# Reading mutations in a minibinder against a Providencia fimbrial subunit

The starting design is a 79-residue minibinder that lays its third strand alongside a strand of its target, a minor fimbrial subunit from Providencia. None of these binders has been made or assayed, so all structures and outcomes are computed.

Target sequence: MMKNKILFLALFTLLGSGSSLAAQNNVKVKGTLVNSPCIVMPSDKNVEVDFGDIRLLDIYDSGFLFPRKELTLVLSNCDLTIAKKMKVKISGAEHGQMPGYLALNGSDNPGLGIGVELTDGTEIKINQFSSLLPIVQQGKNELKFNTFLKATAESINNKQIKAGRVTATATFLFEYE

Starting design: SPETFTEIPVGNVTYIFNSKGKQVAVRYYLPFPIRDFPEDRRRLLKALAETDNPTLIKHILLILEKVDREEKAAEEAAQ

Folding the sequences together gives this model.
Amino acid sequence: MMKNKILFLALFTLLGSGSSLAAQNNVKVKGTLVNSPCIVMPSDKNVEVDFGDIRLLDIYDSGFLFPRKELTLVLSNCDLTIAKKMKVKISGAEHGQMPGYLALNGSDNPGLGIGVELTDGTEIKINQFSSLLPIVQQGKNELKFNTFLKATAESINNKQIKAGRVTATATFLFEYE
Amino acid sequence: SPETFTEIPVGNVTYIFNSKGKQVAVRYYLPFPIRDFPEDRRRLLKALAETDNPTLIKHILLILEKVDREEKAAEEAAQ
């Protein structure tokens, strides 16, 4: 007799926990104060921006041709009734000799930095907001950047660039209008 | 008081949300790590269980859908 009552109470407790989770599906959300117009994610197809290994032949023998890579951010589930424009700030460690350029992680190549521009060639300086960019359609939109390596003249002239893997960290901050 | 942010690492990015559940940033790491889809899913499910903010819940569910798509694409490329 008592074992059946204990088993029933345990089942009620488990159902109660599930009911609490199910009840949250009906939670009344206070207003548009917490609505986000979009969610920004890396593209599924080209998430990897990889400048590869720096090779001295590519730098000194090829006229200082540095890699350029496209980065695509996907704006998912955009609601144009909330916002129709956005601006982006690329936050990170600024290069000490190239204003507006991102510093690499580590100390192997202090003369190298990463530049970012919109696909039309407009520079985006590190730690500064871009101009306002249109969100052109409801739902899915794309934001594309060109990223590229750049070297200081000192590092080129003094042949200070070392072979090795490029590593960096950047935070993309978004504001909407 | 400084604003508290929720940060959810998923693969090569960290999604960053403010206290209202609004996405304010994505942190991008280069080069990309080897993907661990079960671990990405585990982190997202933990974040989902720790919040009752409906805006954050919506974003986590969308990121979970992206992780599922990425896993399926990786499985297809391996075959």

Binder V24, V26, Y28 and L30 form backbone hydrogen bonds with target F174, F172, A170 and A168. The binder's second helix covers target I39, M41 and P42 and forms salt bridges with target D44. Each mutant is compared with the baseline, the best design so far.

## 1. A25->Y

Q: What does A25->Y do in the binder's third strand?

A: Predicted affinity is far lower. Alanine rests against target L173, whereas the tyrosine mutant has no reliable pose. The ring may be too large to let the strands pair.

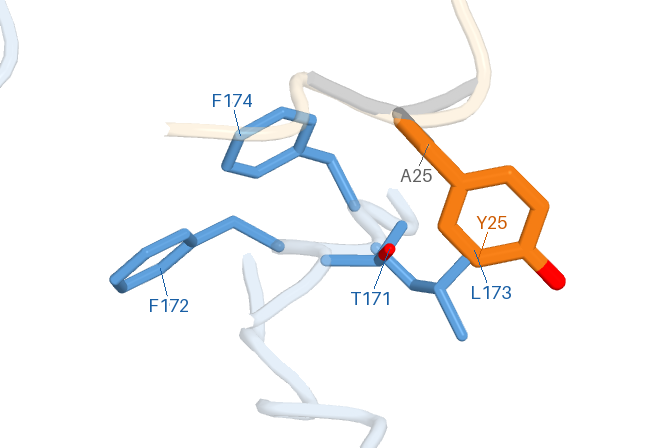
A25->Y overlaid on the baseline pose, with the old side chain gray, the new one orange and target T171 to F174 blue. These views use one predicted model apiece and draw its polar contacts as dashes; the text follows the consensus of the predictions, so the two can differ.

## 2. D52->H

Q: How does D52->H, in a binder loop, compare?

A: Predicted affinity is about the same, so the baseline stays. Neither residue keeps steady contact with the target, which probably explains why losing the charge matters little.

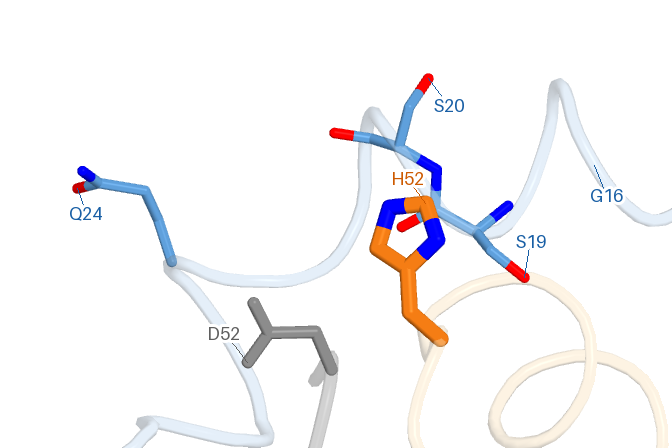
D52->H with target G16, S19, S20 and Q24.

## 3. A25->K

Q: What about a flexible, charged side chain in the third strand, A25->K?

A: This mutant has far lower predicted affinity. It cannot be placed confidently on the target. Lysine is probably too long for the space that alanine occupies against target L173.

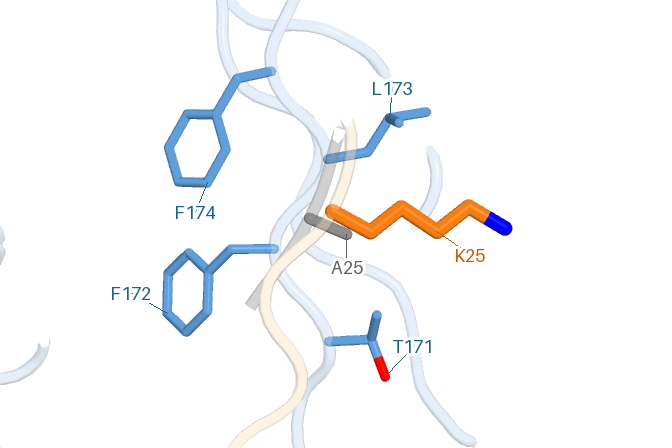
A25->K overlaid on the baseline pose, beside target T171 to F174.

## 4. A25->I

Q: And a hydrophobic residue at that position, A25->I?

A: Again predicted affinity is far lower, and no dependable pose emerges. Isoleucine should suit target L173 chemically, so size is the likeliest problem shared by all three replacements. Alanine stays.

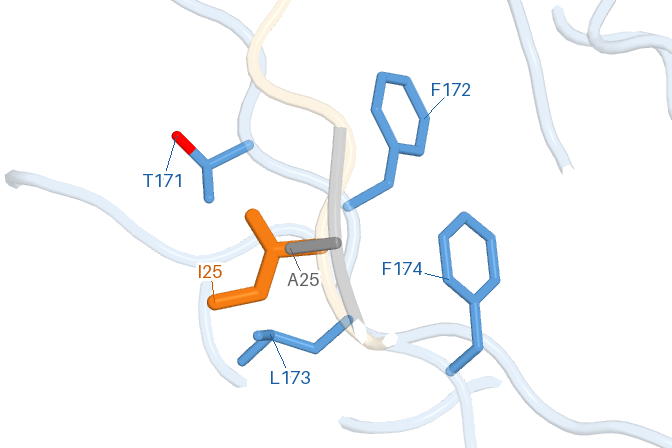
A25->I overlaid on the baseline pose, near target L173 and its neighbors.

## 5. Y28->I

Q: Further along the strand, what follows from Y28->I?

A: Predicted affinity is higher, and this mutant becomes the baseline. Isoleucine keeps tyrosine's backbone bond to target A170 and its packing on P42, L71 and F172, while losing V49. Binder I34 and A74 now reach target I54 and R55. An aliphatic side chain may fit this hydrophobic patch better than a bulky, polar-tipped ring.

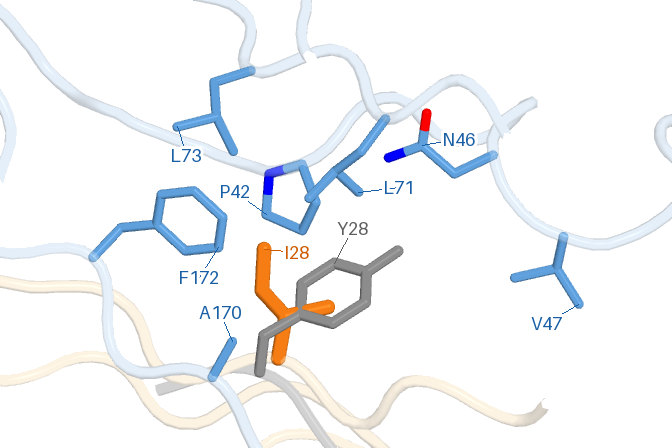
Y28->I among target P42, L71, A170 and F172.

## 6. K22->Q

Q: What is the effect of K22->Q, in the loop before that strand?

A: Predicted affinity hardly moves, and lysine is retained. It lies against target S36, while glutamine only grazes V34, N35 and S36. The charge seems to contribute little in this pose.

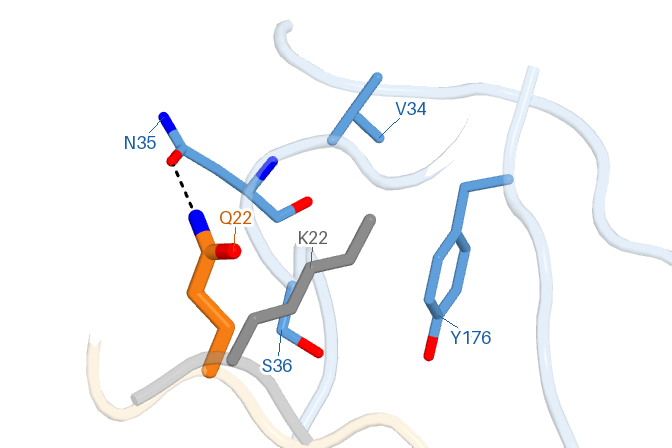
K22->Q near target V34, N35 and S36.

## 7. A74->D

Q: How does A74->D fare in the binder's second helix?

A: Predicted affinity is far lower. Alanine nestles against target D53 and R55, but the mutant's placement is uncertain. Aspartate may crowd this spot or be repelled by target D53, despite the nearby arginine.

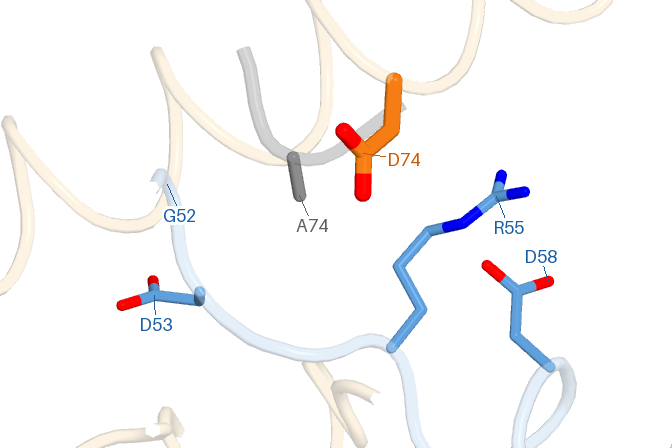
A74->D overlaid on the baseline pose, with target G52, D53, R55 and D58.

## 8. L30->V

Q: What happens when L30->V shortens the last side chain of the third strand?

A: The result is lower predicted affinity. Valine keeps the backbone bond to target A168 and adds contact with V49, but the pose shifts and binder P31 and F32 lose target K69. Those losses may outweigh the new contacts.

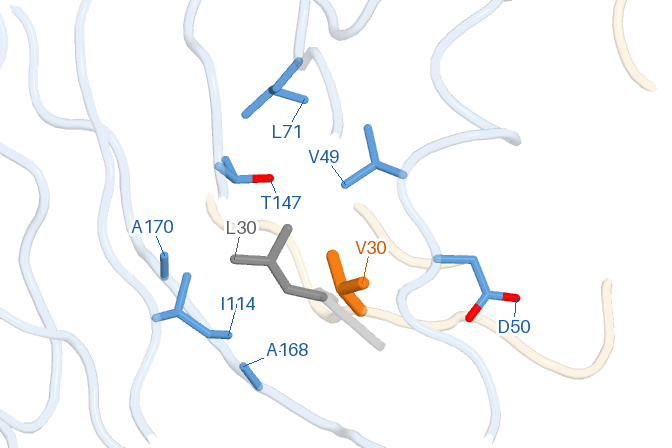
L30->V with target V49, L71 and A168.

## 9. L30->F

Q: And if L30->F enlarges it?

A: Predicted affinity is far lower, so leucine stays. Phenylalanine keeps the backbone bond and reaches target V49 and L71, yet the contacts with target K69 vanish again, as does binder Q23's bond to target S36. Leucine's shape may suit the surrounding pose best, though the contacts do not explain why this drop is larger.

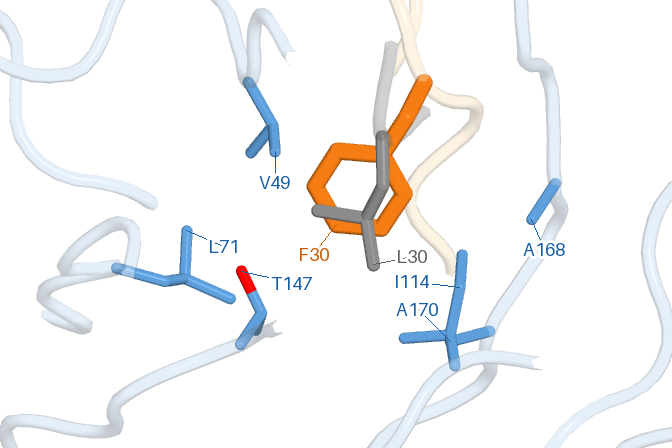
L30->F with target V49, L71 and A168.

## 10. Y15->W

Q: In the binder's second strand, what does Y15->W change?

A: Predicted affinity is essentially unchanged, and tyrosine remains. Tyrosine covers target M41 and P42, while tryptophan covers I39 and M41, apparently an even trade of hydrophobic surface.

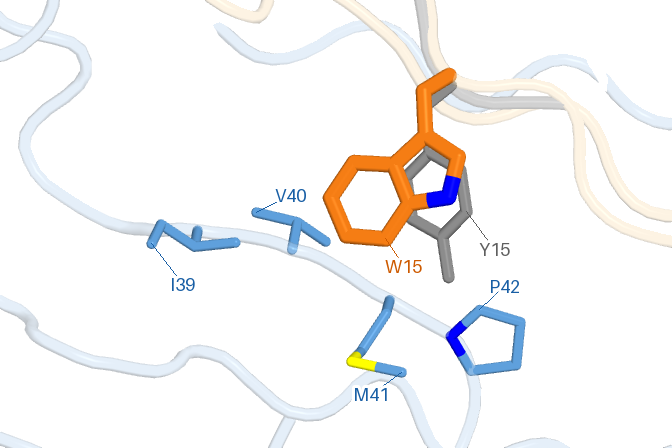
Y15->W beside target I39 to P42.

## 11. R35->V

Q: What comes of R35->V, in the loop after the third strand?

A: Predicted affinity stays level, and the mutation is not kept. Valine loses arginine's salt bridge with target D53 but still touches it and keeps the backbone bonds to target I54 and L56. The backbone may matter more here than the charge.

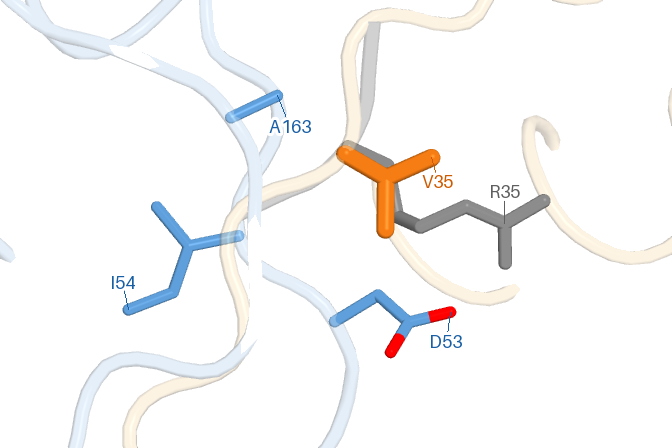
R35->V with target D53, I54 and A163.

## 12. I28->V

Q: How does the third strand respond to I28->V?

A: Predicted affinity is similar, and isoleucine stays. Valine retains the bond to target A170 and the packing on F172, but no longer reaches P42 or L71. A smaller aliphatic residue appears sufficient.

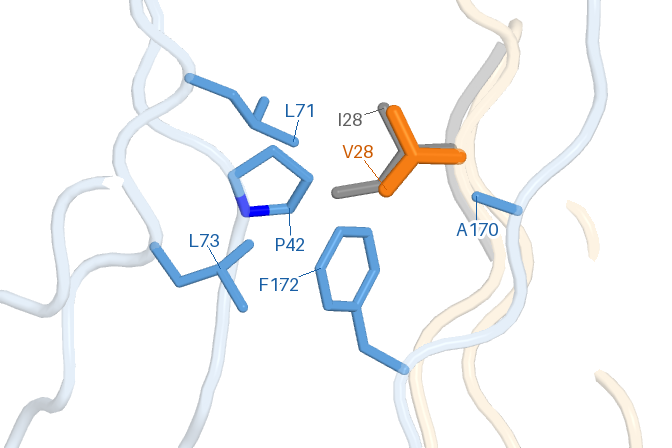
I28->V among target P42, L71, A170 and F172.

## 13. F32->P

Q: Just past that strand, what does the loop mutation F32->P do?

A: Predicted affinity is far higher, making this the new baseline. Phenylalanine contacts target K69, I114, T147, F148, L149 and V166, with a backbone bond to V166. Proline, which lacks a backbone NH, touches only target D50. The pose shifts, bringing binder V26, L30 and P31 against target F172, V49 and R165. Consecutive prolines may stiffen the loop and seat the strand better, since the local contacts alone do not explain the gain.

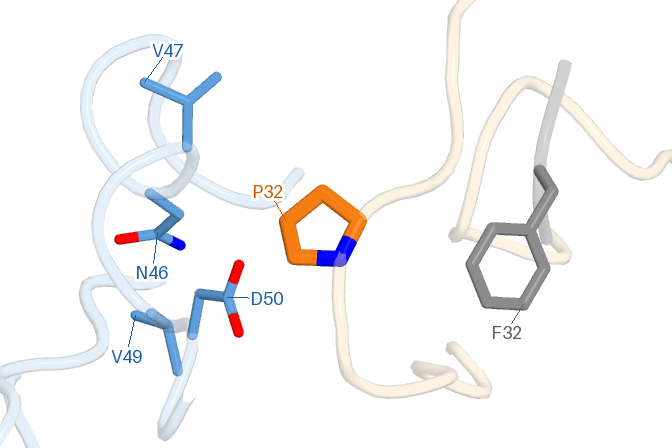
F32->P with the old binder overlaid on the new pose, near target N46, V47, V49 and D50.

## 14. Q23->F

Q: At the strand's other end, how does the loop mutation Q23->F fare?

A: It gives far lower predicted affinity. Glutamine lies against target V40 and hydrogen-bonds to its backbone. Phenylalanine touches target V40 and F174 but cannot make that bond, suggesting that the polar anchor is worth more than the added packing.

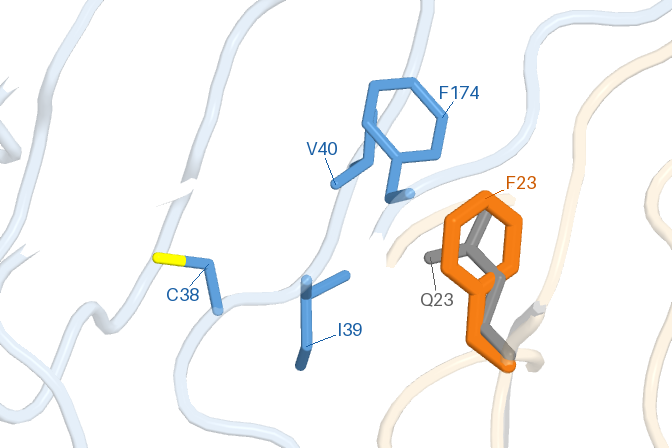
Q23->F with target C38, I39, V40 and F174.

## 15. I28->M

Q: What about an unbranched side chain in the third strand, I28->M?

A: Predicted affinity is about equal, so the baseline holds. Methionine keeps isoleucine's contacts with target L71, F172 and A170 and adds P42. The patch seems to accept several aliphatic shapes.

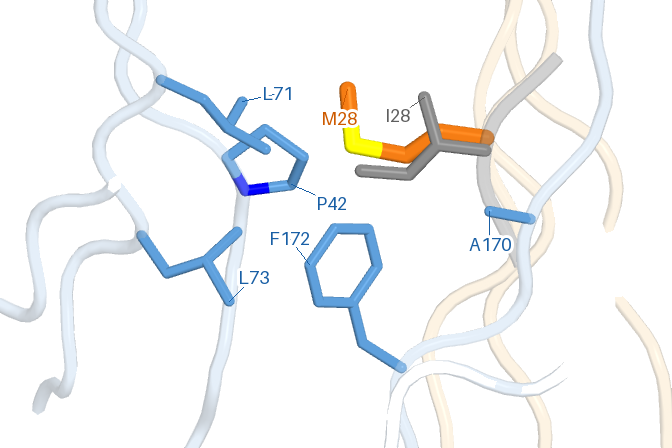
I28->M among target P42, L71, A170 and F172.

## 16. L62->N

Q: What happens when L62->N puts a polar residue in the second helix?

A: There is little change in predicted affinity, and leucine remains. Both side chains lean on target I39, so this contact apparently does not require a hydrophobic residue.

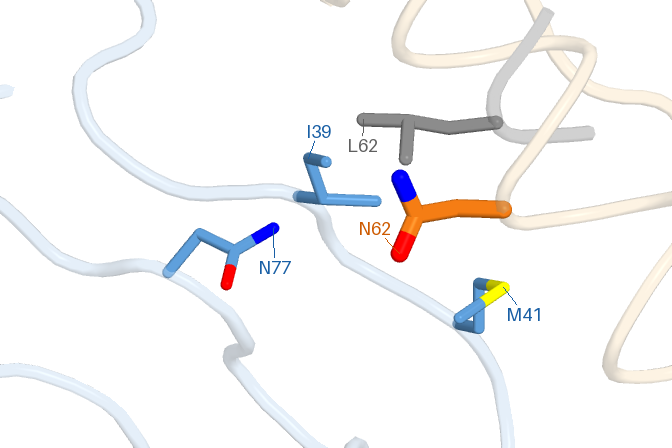
L62->N near target I39, M41 and N77.

## 17. V26->L

Q: In the middle of the third strand, what does V26->L do?

A: Predicted affinity is higher, and the mutation is kept. Valine packs against target F172 and F174. Leucine keeps F174 and the backbone bond to F172 while extending to target M41 and P42. The pose shifts, with binder F17, N18 and K22 gaining contacts to target I39, V34 and N35. The longer side chain plausibly helps by bridging two target strands.

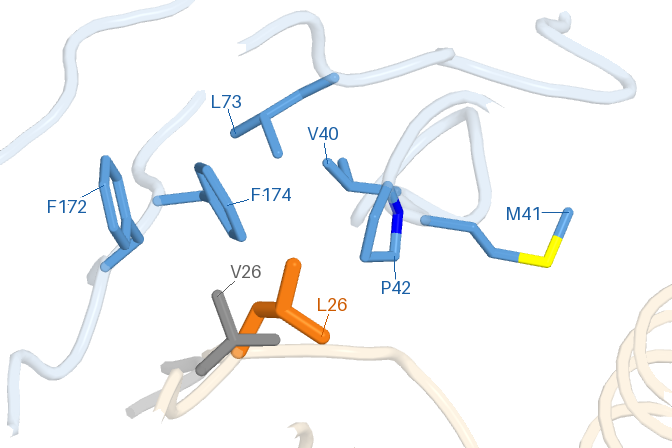
V26->L among target M41, P42, F172 and F174.

## What this target wants

The best design combines Y28->I, F32->P and V26->L. It has a confidently modelled interface and far higher predicted affinity than the start.

Final design: SPETFTEIPVGNVTYIFNSKGKQVALRIYLPPPIRDFPEDRRRLLKALAETDNPTLIKHILLILEKVDREEKAAEEAAQ

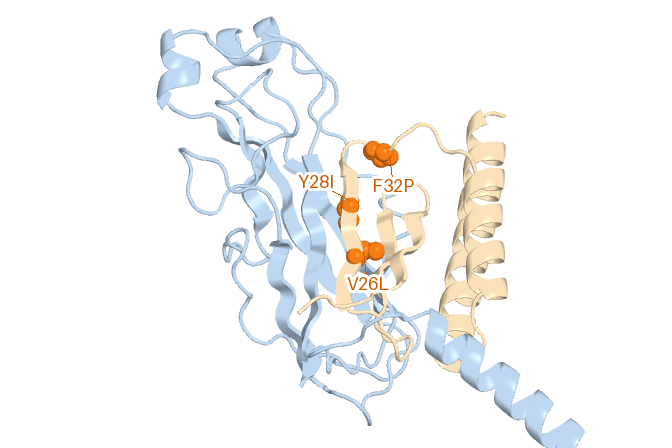
The final complex, with the target pale blue, the binder pale orange and the side chains changed from the start as orange spheres.

The predictions favor a binder strand paired with target A168 to F174, carrying aliphatic side chains toward the hydrophobic surface around target P42, V49, L71 and F172. That means leucine at binder positions 26 and 30, and isoleucine at 28, where valine and methionine do about as well. On the strand's opposite face, position 25 is best kept as small as alanine. In the flanking loops, the predictions favor glutamine at 23, bonded to the backbone of target V40, and proline at 32.

Binder positions 15, 22, 35, 52 and 62 tolerate the mutations tried. The changes to avoid are bulk at 25, phenylalanine at 23 and, at least in the pose preceding F32->P, valine or phenylalanine at 30 and aspartate at 74.